User: The target is a DUF1905 domain-containing protein from the Terrabacteria group: MTLTFSGRLWYWAGPAPWYFISVPPEQCHDLHAASRLVSYGWGMMPVRARIGDTTWKTSLFPQEDRYIVPIKASIRKAERLQQDDEVTVQLAMRS

The starting antibody Fv, numbered sequentially along each chain: VH: QVQLVQSGAEVKKPGASVKVSCKAFGYTFTFSLIHWVRQAPGQGLEWVGWIVPMSGETNYAQKFQGRVTMTRDTSISTAYMELSRLRSDDTAVYYCARQDLLDPDDHIWGQGTMVTVSS VL: DIQMTQSPSSVSASVGDRVTIACRASESISYNLNWYQQRPGKAPQLLIYATDWLMSGVPSRFSGSGSGTDFTLTINSLQPEDFATYYCQQYLNGILTFGGGTKLEIK

The two are predicted to dock like this:
């Protein structure tokens, strides 16, 4: 299964500060169905993500009834991303 | 550099309890699972359970229900596994392993803690 | 509980050989399967997660395949550092079960 969406890069200043892009609510239904096929404990779902020309492996972190995509520093540097940028993300996961 | 450092070897008598610690360095506990896995001498791996450091939520293998307690102290980035009513077949190396929930490529193990149960 | 059966329990092979290790689950686990390598005297290390996703730094001579109940670890062109014990491990519904292990020995 492959998804493409755009979202804002936002910063979480919690106990482990990190950057995320939220999956739009309308696409989370497909992710919930896919997560029953491939997941860690806690419903984490391994994905291959792409922004621009950079592809990397990560996992979708559930947040309430949505999913968020962690965007690590090496990706943000490679694609010159800054907080509040609107970013197009492609996700590939096993269906 | 990220690592898990476990407490030292323990020798216990049958019926006693043991508490093994697992301290994380160069890393915070949030957004992770800490697994406990044991290996008896010359044997395979056996999952004991996991704890979510952020919430304290635990899940134990059925074999250990009622004898194992996993806890953590997030202020010192340390997880604990306590096994009670020890018997000789609990003799094993006990490992902690950290699974990062944000990066599936980040999976590290402690060095192991030998627990010997003998009379 | 889901049981994991590995075969063979041991295998002797030479550097350069291709080795295949099988893992069978007692019920369908979809793709929820990991492979670990444990060298003598060392802690285990995760090689492959979600059936066929290689961990960073794992050589491309390692591969995983399968789904449902039948899974395979393949090592192409064995290297001296590959002689170790290999474990499969399922993680369906947050409950983990290891296979019995396969010891890979130099011939």
């Amino acid at each position: 299964m492959t998804l493409t969406f755009s979202g804002r890069l936002w910063y979480w200043a919690g106990p482990a500060p990190w950057y995320f892009i939220s999956v739009p609510p309308e696409q989370c239904h497909d992710l919930h169905a896919a997560s029953r096929l491939v997941s860690y404990g806690w419903g984490m779902m391994p994905v291959r993500a792409r922004i621009g020309d950079t592809t990397w492996k990560t996992s979708l972190f559930p947040q309430e009834d949505r999913y968020i995509v962690p965007i690590k520093a090496s990706i943000r540097k490679a694609e010159r991303l800054q907080q509040d940028d609107e970013v197009t993300v492609q996700l590939a996961m096993r269906s | 550099q990220v690592q898990l450092v476990q407490s030292g070897a323990e020798v216990k008598k049958p019926g006693a309890s043991v508490k093994v610690s697992c301290k994380a360095f160069g890393y915070t506990f949030t957004f992770s699972l800490i697994h406990w896995v044991r290996q008896a001498p010359g044997q395979g791996l056996e999952w004991v359970g996991w704890i979510v450091p952020m919430s304290g939520e635990t899940n134990y293998a059925q074999k250990f229900q009622g004898r194992v307690t996993m806890t953590r102290d997030t202020s010192i980035s340390t997880a604990y596994m306590e096994l009670s009513r020890l018997r000789s077949d609990d003799t094993a190396v006990y490992y902690c392993a950290r699974q990062d929930l944000l990066d599936p490529d980040d999976h590290i193990w402690g060095q192991g803690t030998m627990v010997t149960v003998s009379s | 509980d889901i049981q994991m059966t590995q075969s063979p329990s041991s295998v002797s092979a030479s550097v350069g050989d291709r080795v295949t290790i099988a893992c069978r689950a007692s019920e369908s686990i979809s793709y929820n399967l990991n492979w670990y390598q444990q060298r003598p005297g060392k802690a285990p290390q995760l090689l492959i997660y979600a059936t066929d996703w290689l961990m960073s730094g794992v050589p491309s001579r390692f591969s995983g395949s399968g789904s449902g109940t039948d899974f395979t670890l393949t090592i192409n062109s064995l290297q001296p550092e590959d002689f170790a014990t290999y474990y499969c491990q399922q993680y369906l519904n947050g409950i983990l079960t290891f296979g019995g292990g396969t010891k890979l020995e130099i011939k």

Advisor: All structures and binding changes here are computed predictions, not laboratory measurements.

User: Light-chain S30 hydrogen-bonds to target L37's backbone. Does S30->Y undermine what the starting sequence does well?

Advisor: No, it builds on it, with a large predicted gain. Tyrosine rests against target L37, and light-chain Y31 gains a backbone hydrogen bond there. Covering this hydrophobic side chain probably helps. This becomes the parent sequence.

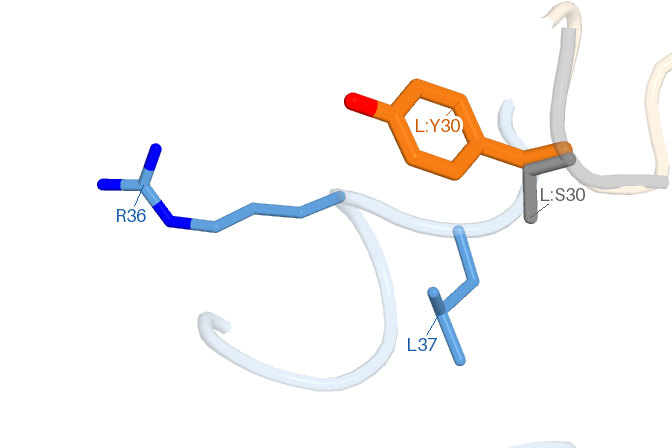
Light-chain S30->Y near target R36 and L37, with the old side chain gray, the new orange and target residues blue. The close-ups each come from a single predicted structure, whose polar contacts are dashed; the text goes by what most predictions agree on, which may be fewer bonds.

User: Heavy-chain T30 grazes target A16. Can the T30->Y variant out-bind the parent sequence?

Advisor: No, it roughly ties in the prediction and is not kept. Tyrosine reaches target W12, P15 and A16, so extra contact alone need not help.

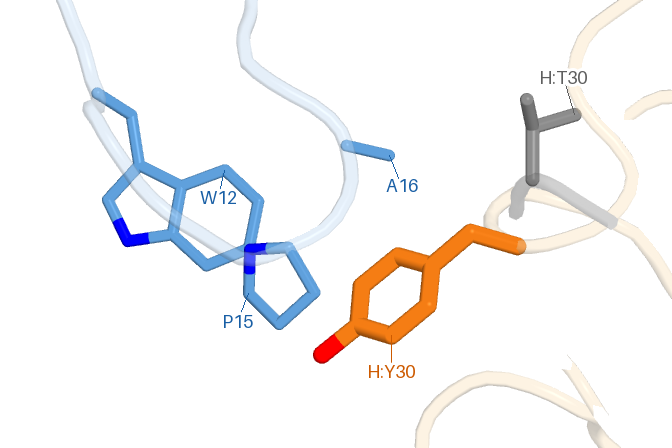
Heavy-chain T30->Y near target W12, P15 and A16.

User: Heavy-chain F31 contacts target W12, A16 and F61; heavy-chain E57 brushes target W42. Does F31->L + E57->I sacrifice binding strength?

Advisor: Yes, predicted strength is sacrificed. Leucine contacts target W42 and F61 but leaves W12 and A16, while isoleucine finds no steady partner. Losing the aromatic ring may be the cost.

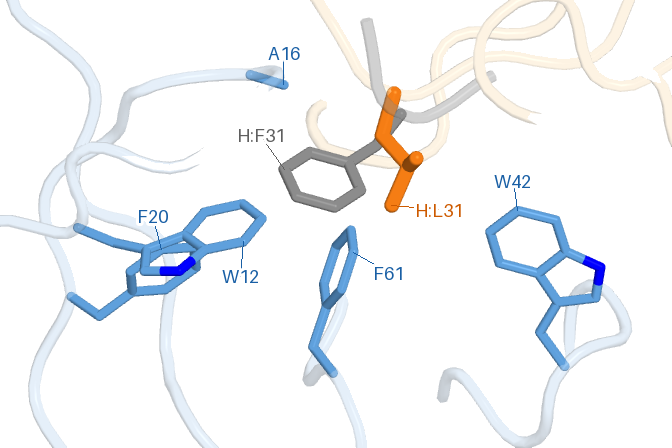
Heavy-chain F31->L near target W12, A16, W42 and F61.

User: Heavy-chain T30 and F31 lie by target A16, while light-chain L96 has no steady contact. Any binding benefit from heavy-chain T30->Y + heavy-chain F31->W + light-chain L96->Y?

Advisor: Yes, a predicted benefit, and all three enter the parent sequence. Tryptophan keeps phenylalanine's partners, adds target F20 and hydrogen-bonds to target A16's backbone. Heavy-chain Y30 covers target W12, P15 and A16; light-chain Y96 skims target Y40 and G41. Fuller aromatic packing may explain the shared gain.

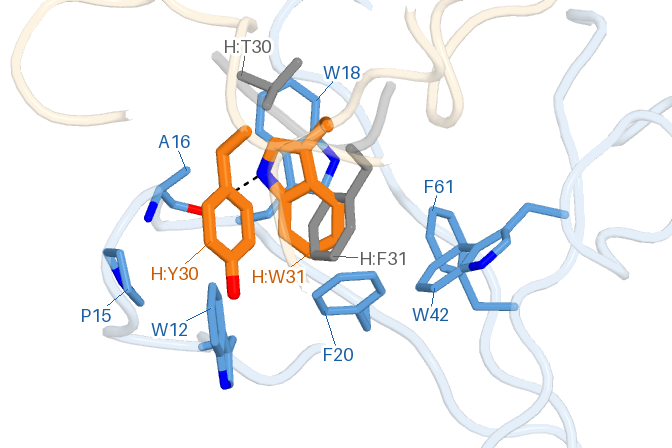
Heavy-chain T30->Y + F31->W near target W12, A16, F20 and F61.

User: Heavy-chain P104 contacts target Y40, K57 and T58; light-chain Y31, target L37, V38 and R94; light-chain S56 grazes target K57. So if I introduce P104->F + Y31->T + S56->G, does binding go down?

Advisor: Yes, predicted binding drops. Phenylalanine meets target Y40, P46 and K57, and glycine still grazes K57. Threonine hardly reaches target V38 and R94, suggesting the tyrosine is missed.

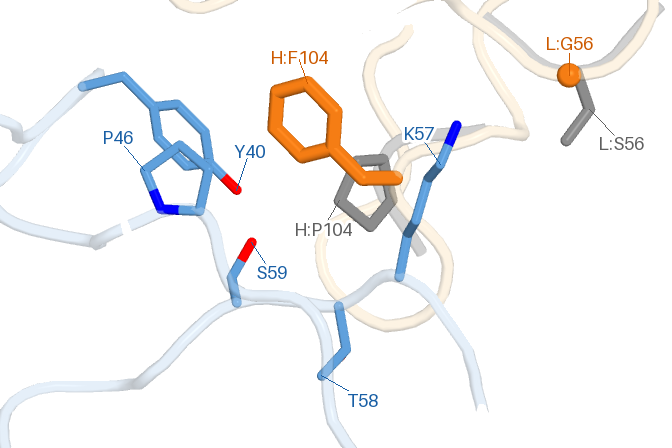
Heavy-chain P104->F + light-chain S56->G near target Y40, P46 and K57.

User: Heavy-chain E57 now hydrogen-bonds to target W42, and light-chain N32 to target S39; light-chain Y96 skims target Y40 and G41. Predict the consequence of E57->Y + N32->D + Y96->P for target engagement.

Advisor: Much weaker engagement is expected. Tyrosine and proline make no lasting contact, and aspartate loses the bonds to target S39, perhaps because it lacks asparagine's hydrogen-bond donor.

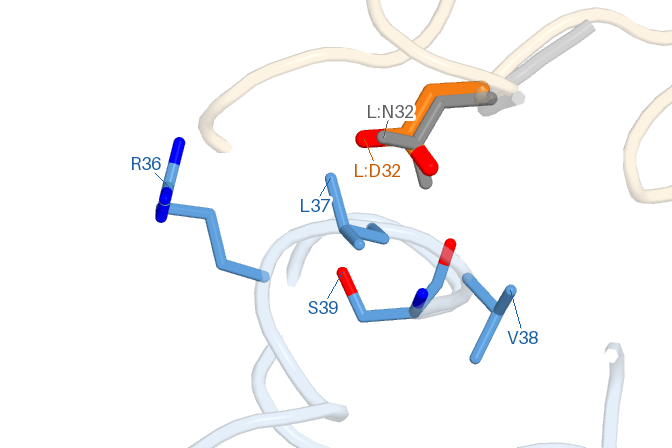
Light-chain N32->D near target L37, V38 and S39.

User: Heavy-chain Y27 has no steady contact, heavy-chain D105 salt-bridges target K57, and light-chain Y31 spans target L37, V38 and R94. Does Y27->T + D105->Y + Y31->N undermine the parent sequence?

Advisor: Yes, it undermines predicted binding. Threonine stays out of contact, tyrosine meets target K57 without a charge, and asparagine only brushes target S95. Lost charge pairing and packing could both matter.

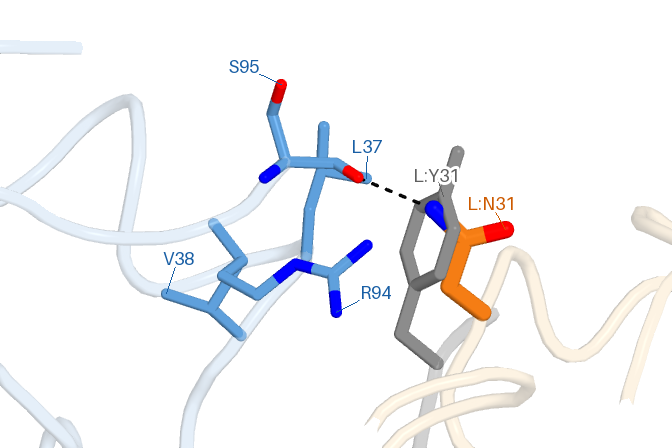
Light-chain Y31->N near target L37, V38, R94 and S95.

User: Light-chain Y30 rests on target L37. Can the Y30->S variant out-bind the parent sequence?

Advisor: No, it is predicted to fall short. Serine touches target L37 and hydrogen-bonds to its backbone, but apparently cannot replace the ring's broad surface.

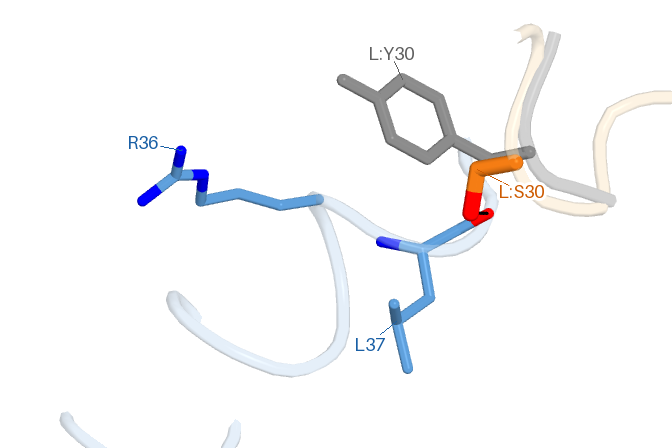
Light-chain Y30->S near target R36 and L37.

User: Heavy-chain L33 skims target G41 and W42, heavy-chain Q99 hydrogen-bonds to target Y40, and light-chain W53 covers target P46, V47, R48 and K57. Does L33->N + Q99->H + W53->D sacrifice binding strength?

Advisor: Yes, modelled strength falls. Asparagine skims target G41, and histidine touches target Y40 without the bond. Aspartate salt-bridges target R48, probably a poor exchange for tryptophan's packing.

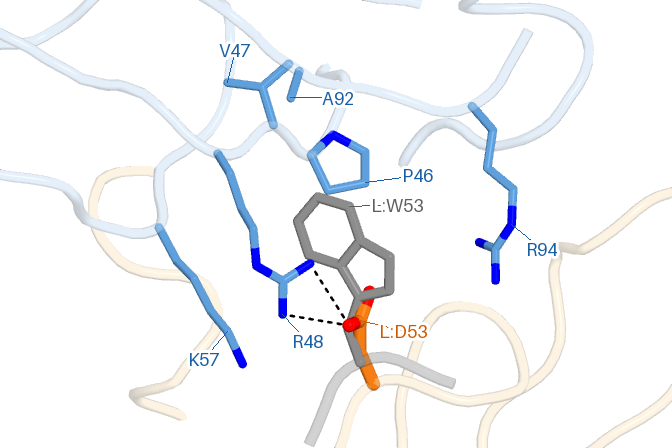
Light-chain W53->D near target P46, V47, R48 and K57.

User: Heavy-chain W31 contacts target W12, A16, F20 and F61; heavy-chain M54 touches target W42. Any binding benefit from W31->V + M54->I?

Advisor: None. It's a predicted liability. Both new residues contact only target W12. Valine seems too small for this aromatic patch, and its side chain cannot hydrogen-bond to target A16.

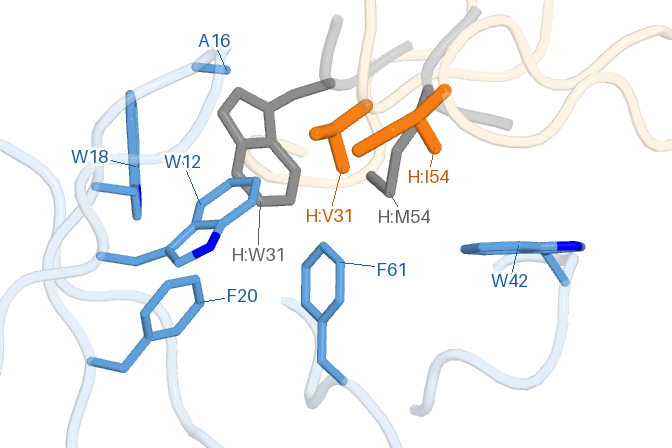
Heavy-chain W31->V + M54->I near target W12, F20, W42 and F61.

User: Heavy-chain E57 bonds to target W42, heavy-chain P104 contacts target Y40, K57 and T58, and light-chain D52 salt-bridges target R94. If I introduce E57->Y + P104->Q + D52->Y, does binding go down?

Advisor: Yes, predicted binding drops sharply. Glutamine adds hydrogen bonds to target Y40, K57 and S59, but the tyrosines merely lean on target W42 and R94. The lost salt bridge and hydrogen bond may outweigh those additions.

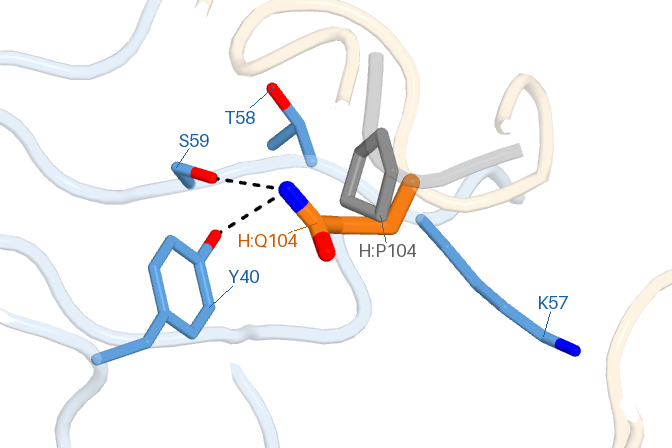
Heavy-chain P104->Q near target Y40, K57, T58 and S59.

User: Heavy-chain W50 touches target W42; heavy-chain L101, target W42, M44, S59 and F61; light-chain Y91, target S39 and Y40. Predict the consequence of W50->F + L101->Q + Y91->L.

Advisor: Weaker engagement is expected. Phenylalanine retains target W42, glutamine bonds to that residue's backbone but leaves target F61, and leucine scarcely reaches target S39. Reduced packing is a plausible cause.

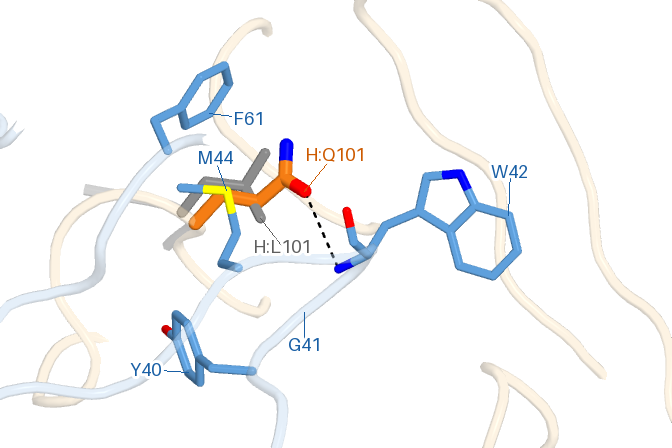
Heavy-chain L101->Q near target W42, M44 and F61.

User: Heavy-chain L33 skims target G41 and W42, heavy-chain Q99 bonds to target Y40, and light-chain N32 to target S39. Does L33->E + Q99->N + N32->K undermine the parent sequence?

Advisor: Yes, it undermines modelled binding. Lysine hydrogen-bonds to target R36 and S39, but glutamate only skims target G41, and asparagine, perhaps too short, loses target Y40.

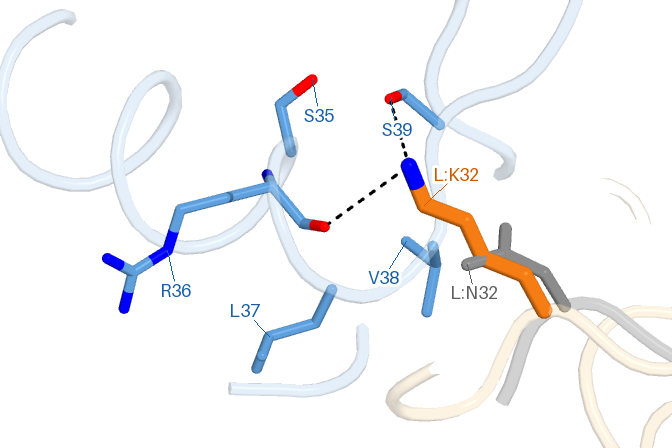
Light-chain N32->K near target R36, L37, V38 and S39.

User: Heavy-chain P53 has no steady contact, while heavy-chain Q99 lies against target Y40 and bonds to its backbone. Can the P53->A + Q99->D variant out-bind the parent sequence?

Advisor: Yes, it is predicted to, and it becomes the parent sequence. Alanine stays out of contact and aspartate only rests against target Y40. However, heavy-chain L101 gains a backbone hydrogen bond to target Y40, as do heavy-chain L102 and D103 to target S59. CDR-H3 may settle better, though neither substitution is tested alone.

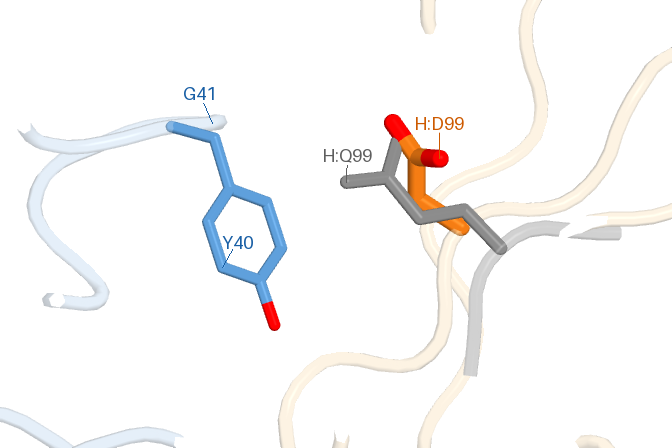
Heavy-chain Q99->D near target Y40 and G41.

User: Heavy-chain D100's backbone bonds to target Y40, light-chain Y30 touches target L37, and light-chain W53 covers target P46, V47 and K57. Does D100->N + Y30->S + W53->F sacrifice binding strength?

Advisor: Yes, much predicted strength is lost. Asparagine and serine keep those contacts, while phenylalanine trades target P46 for R48. Shrinking two aromatic side chains probably contributes.

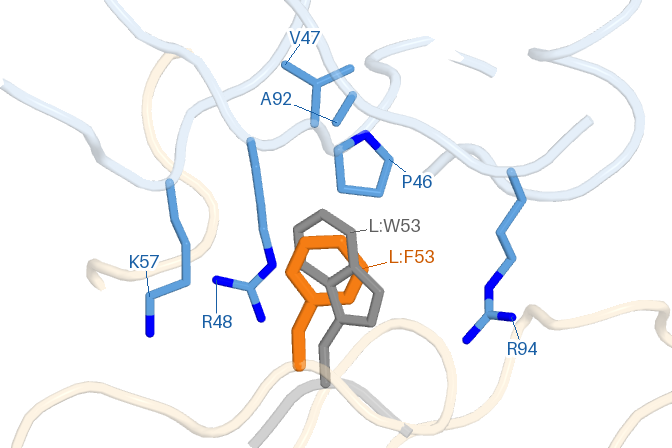
Light-chain W53->F near target P46, V47, R48 and K57.

User: With light-chain W53 on target P46, V47 and K57, any binding benefit from W53->F alone?

Advisor: None. It's a predicted liability, though milder than the triple substitution. Phenylalanine contacts target R48 and K57 but loses P46 and V47, suggesting this surface needs the larger ring system.

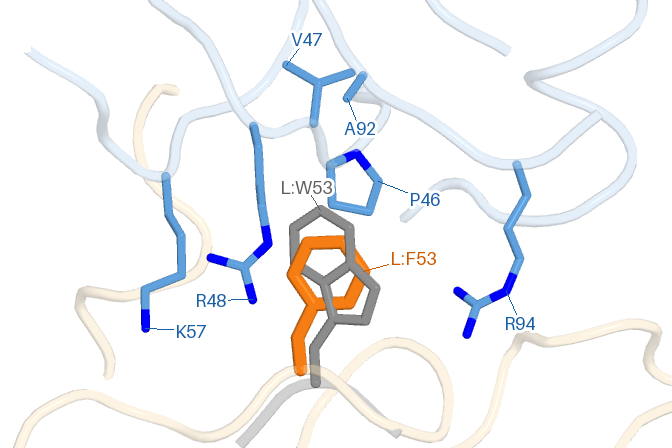
Light-chain W53->F beside target P46, V47, R48 and K57.

User: Heavy-chain V52 sits against target W42. If I introduce V52->W, does binding go down?

Advisor: Yes, predicted binding drops steeply. Tryptophan reaches target W42 and F61, but heavy-chain M54 and L101 both lose target F61. Its bulk probably displaces useful neighbours.

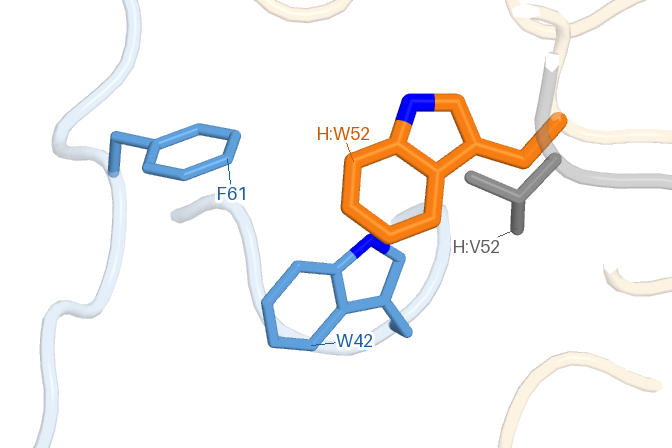
Heavy-chain V52->W near target W42 and F61.

User: Light-chain framework residue Y49 brushes target P46 and K57; light-chain W53 covers both and target V47. Predict the consequence of Y49->A + W53->E.

Advisor: Much weaker engagement is expected. Alanine has no steady contact and glutamate only grazes target K57. Negative charge again seems no replacement for aromatic surface.

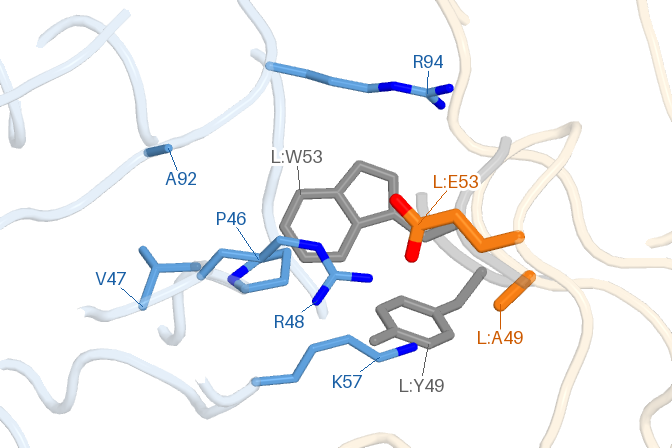
Light-chain Y49->A + W53->E near target P46, V47 and K57.

User: Which design is best overall?

Advisor: The one with heavy-chain T30->Y + F31->W + P53->A + Q99->D and light-chain S30->Y + L96->Y, predicted to bind far better than the start: VH: QVQLVQSGAEVKKPGASVKVSCKAFGYTFYWSLIHWVRQAPGQGLEWVGWIVAMSGETNYAQKFQGRVTMTRDTSISTAYMELSRLRSDDTAVYYCARDDLLDPDDHIWGQGTMVTVSS VL: DIQMTQSPSSVSASVGDRVTIACRASESIYYNLNWYQQRPGKAPQLLIYATDWLMSGVPSRFSGSGSGTDFTLTINSLQPEDFATYYCQQYLNGIYTFGGGTKLEIK

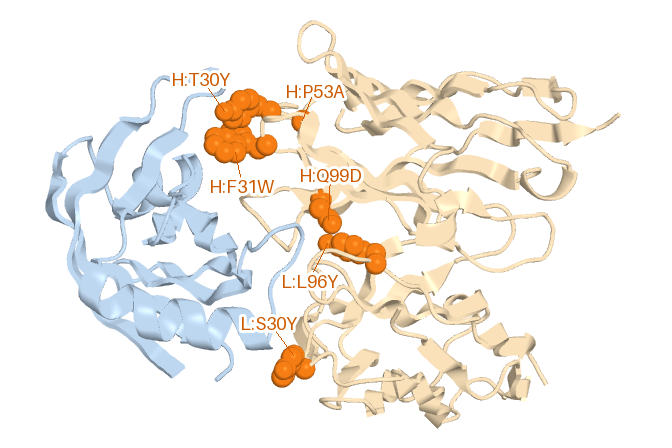
The final complex, with the target pale blue, the binder pale orange and substituted side chains as orange spheres.

User: What does this target want from a binder?

Advisor: The predictions favor large aromatics at three sites: light-chain Y30 and Y31 on target L37, light-chain W53 across target P46, V47 and K57, and heavy-chain W31 among target W12, F20 and F61. They also favor a CDR-H3 whose backbone bonds to target Y40 and S59 while heavy-chain L101, L102 and P104 supply nonpolar packing.

Combined substitutions suggest keeping light-chain N32's amide by target S39, and the acidic light-chain D52 and heavy-chain D105 opposite target R94 and K57, respectively. Single substitutions give the clearest predicted warnings: avoid shrinking light-chain Y30 or W53, and avoid great bulk at heavy-chain V52.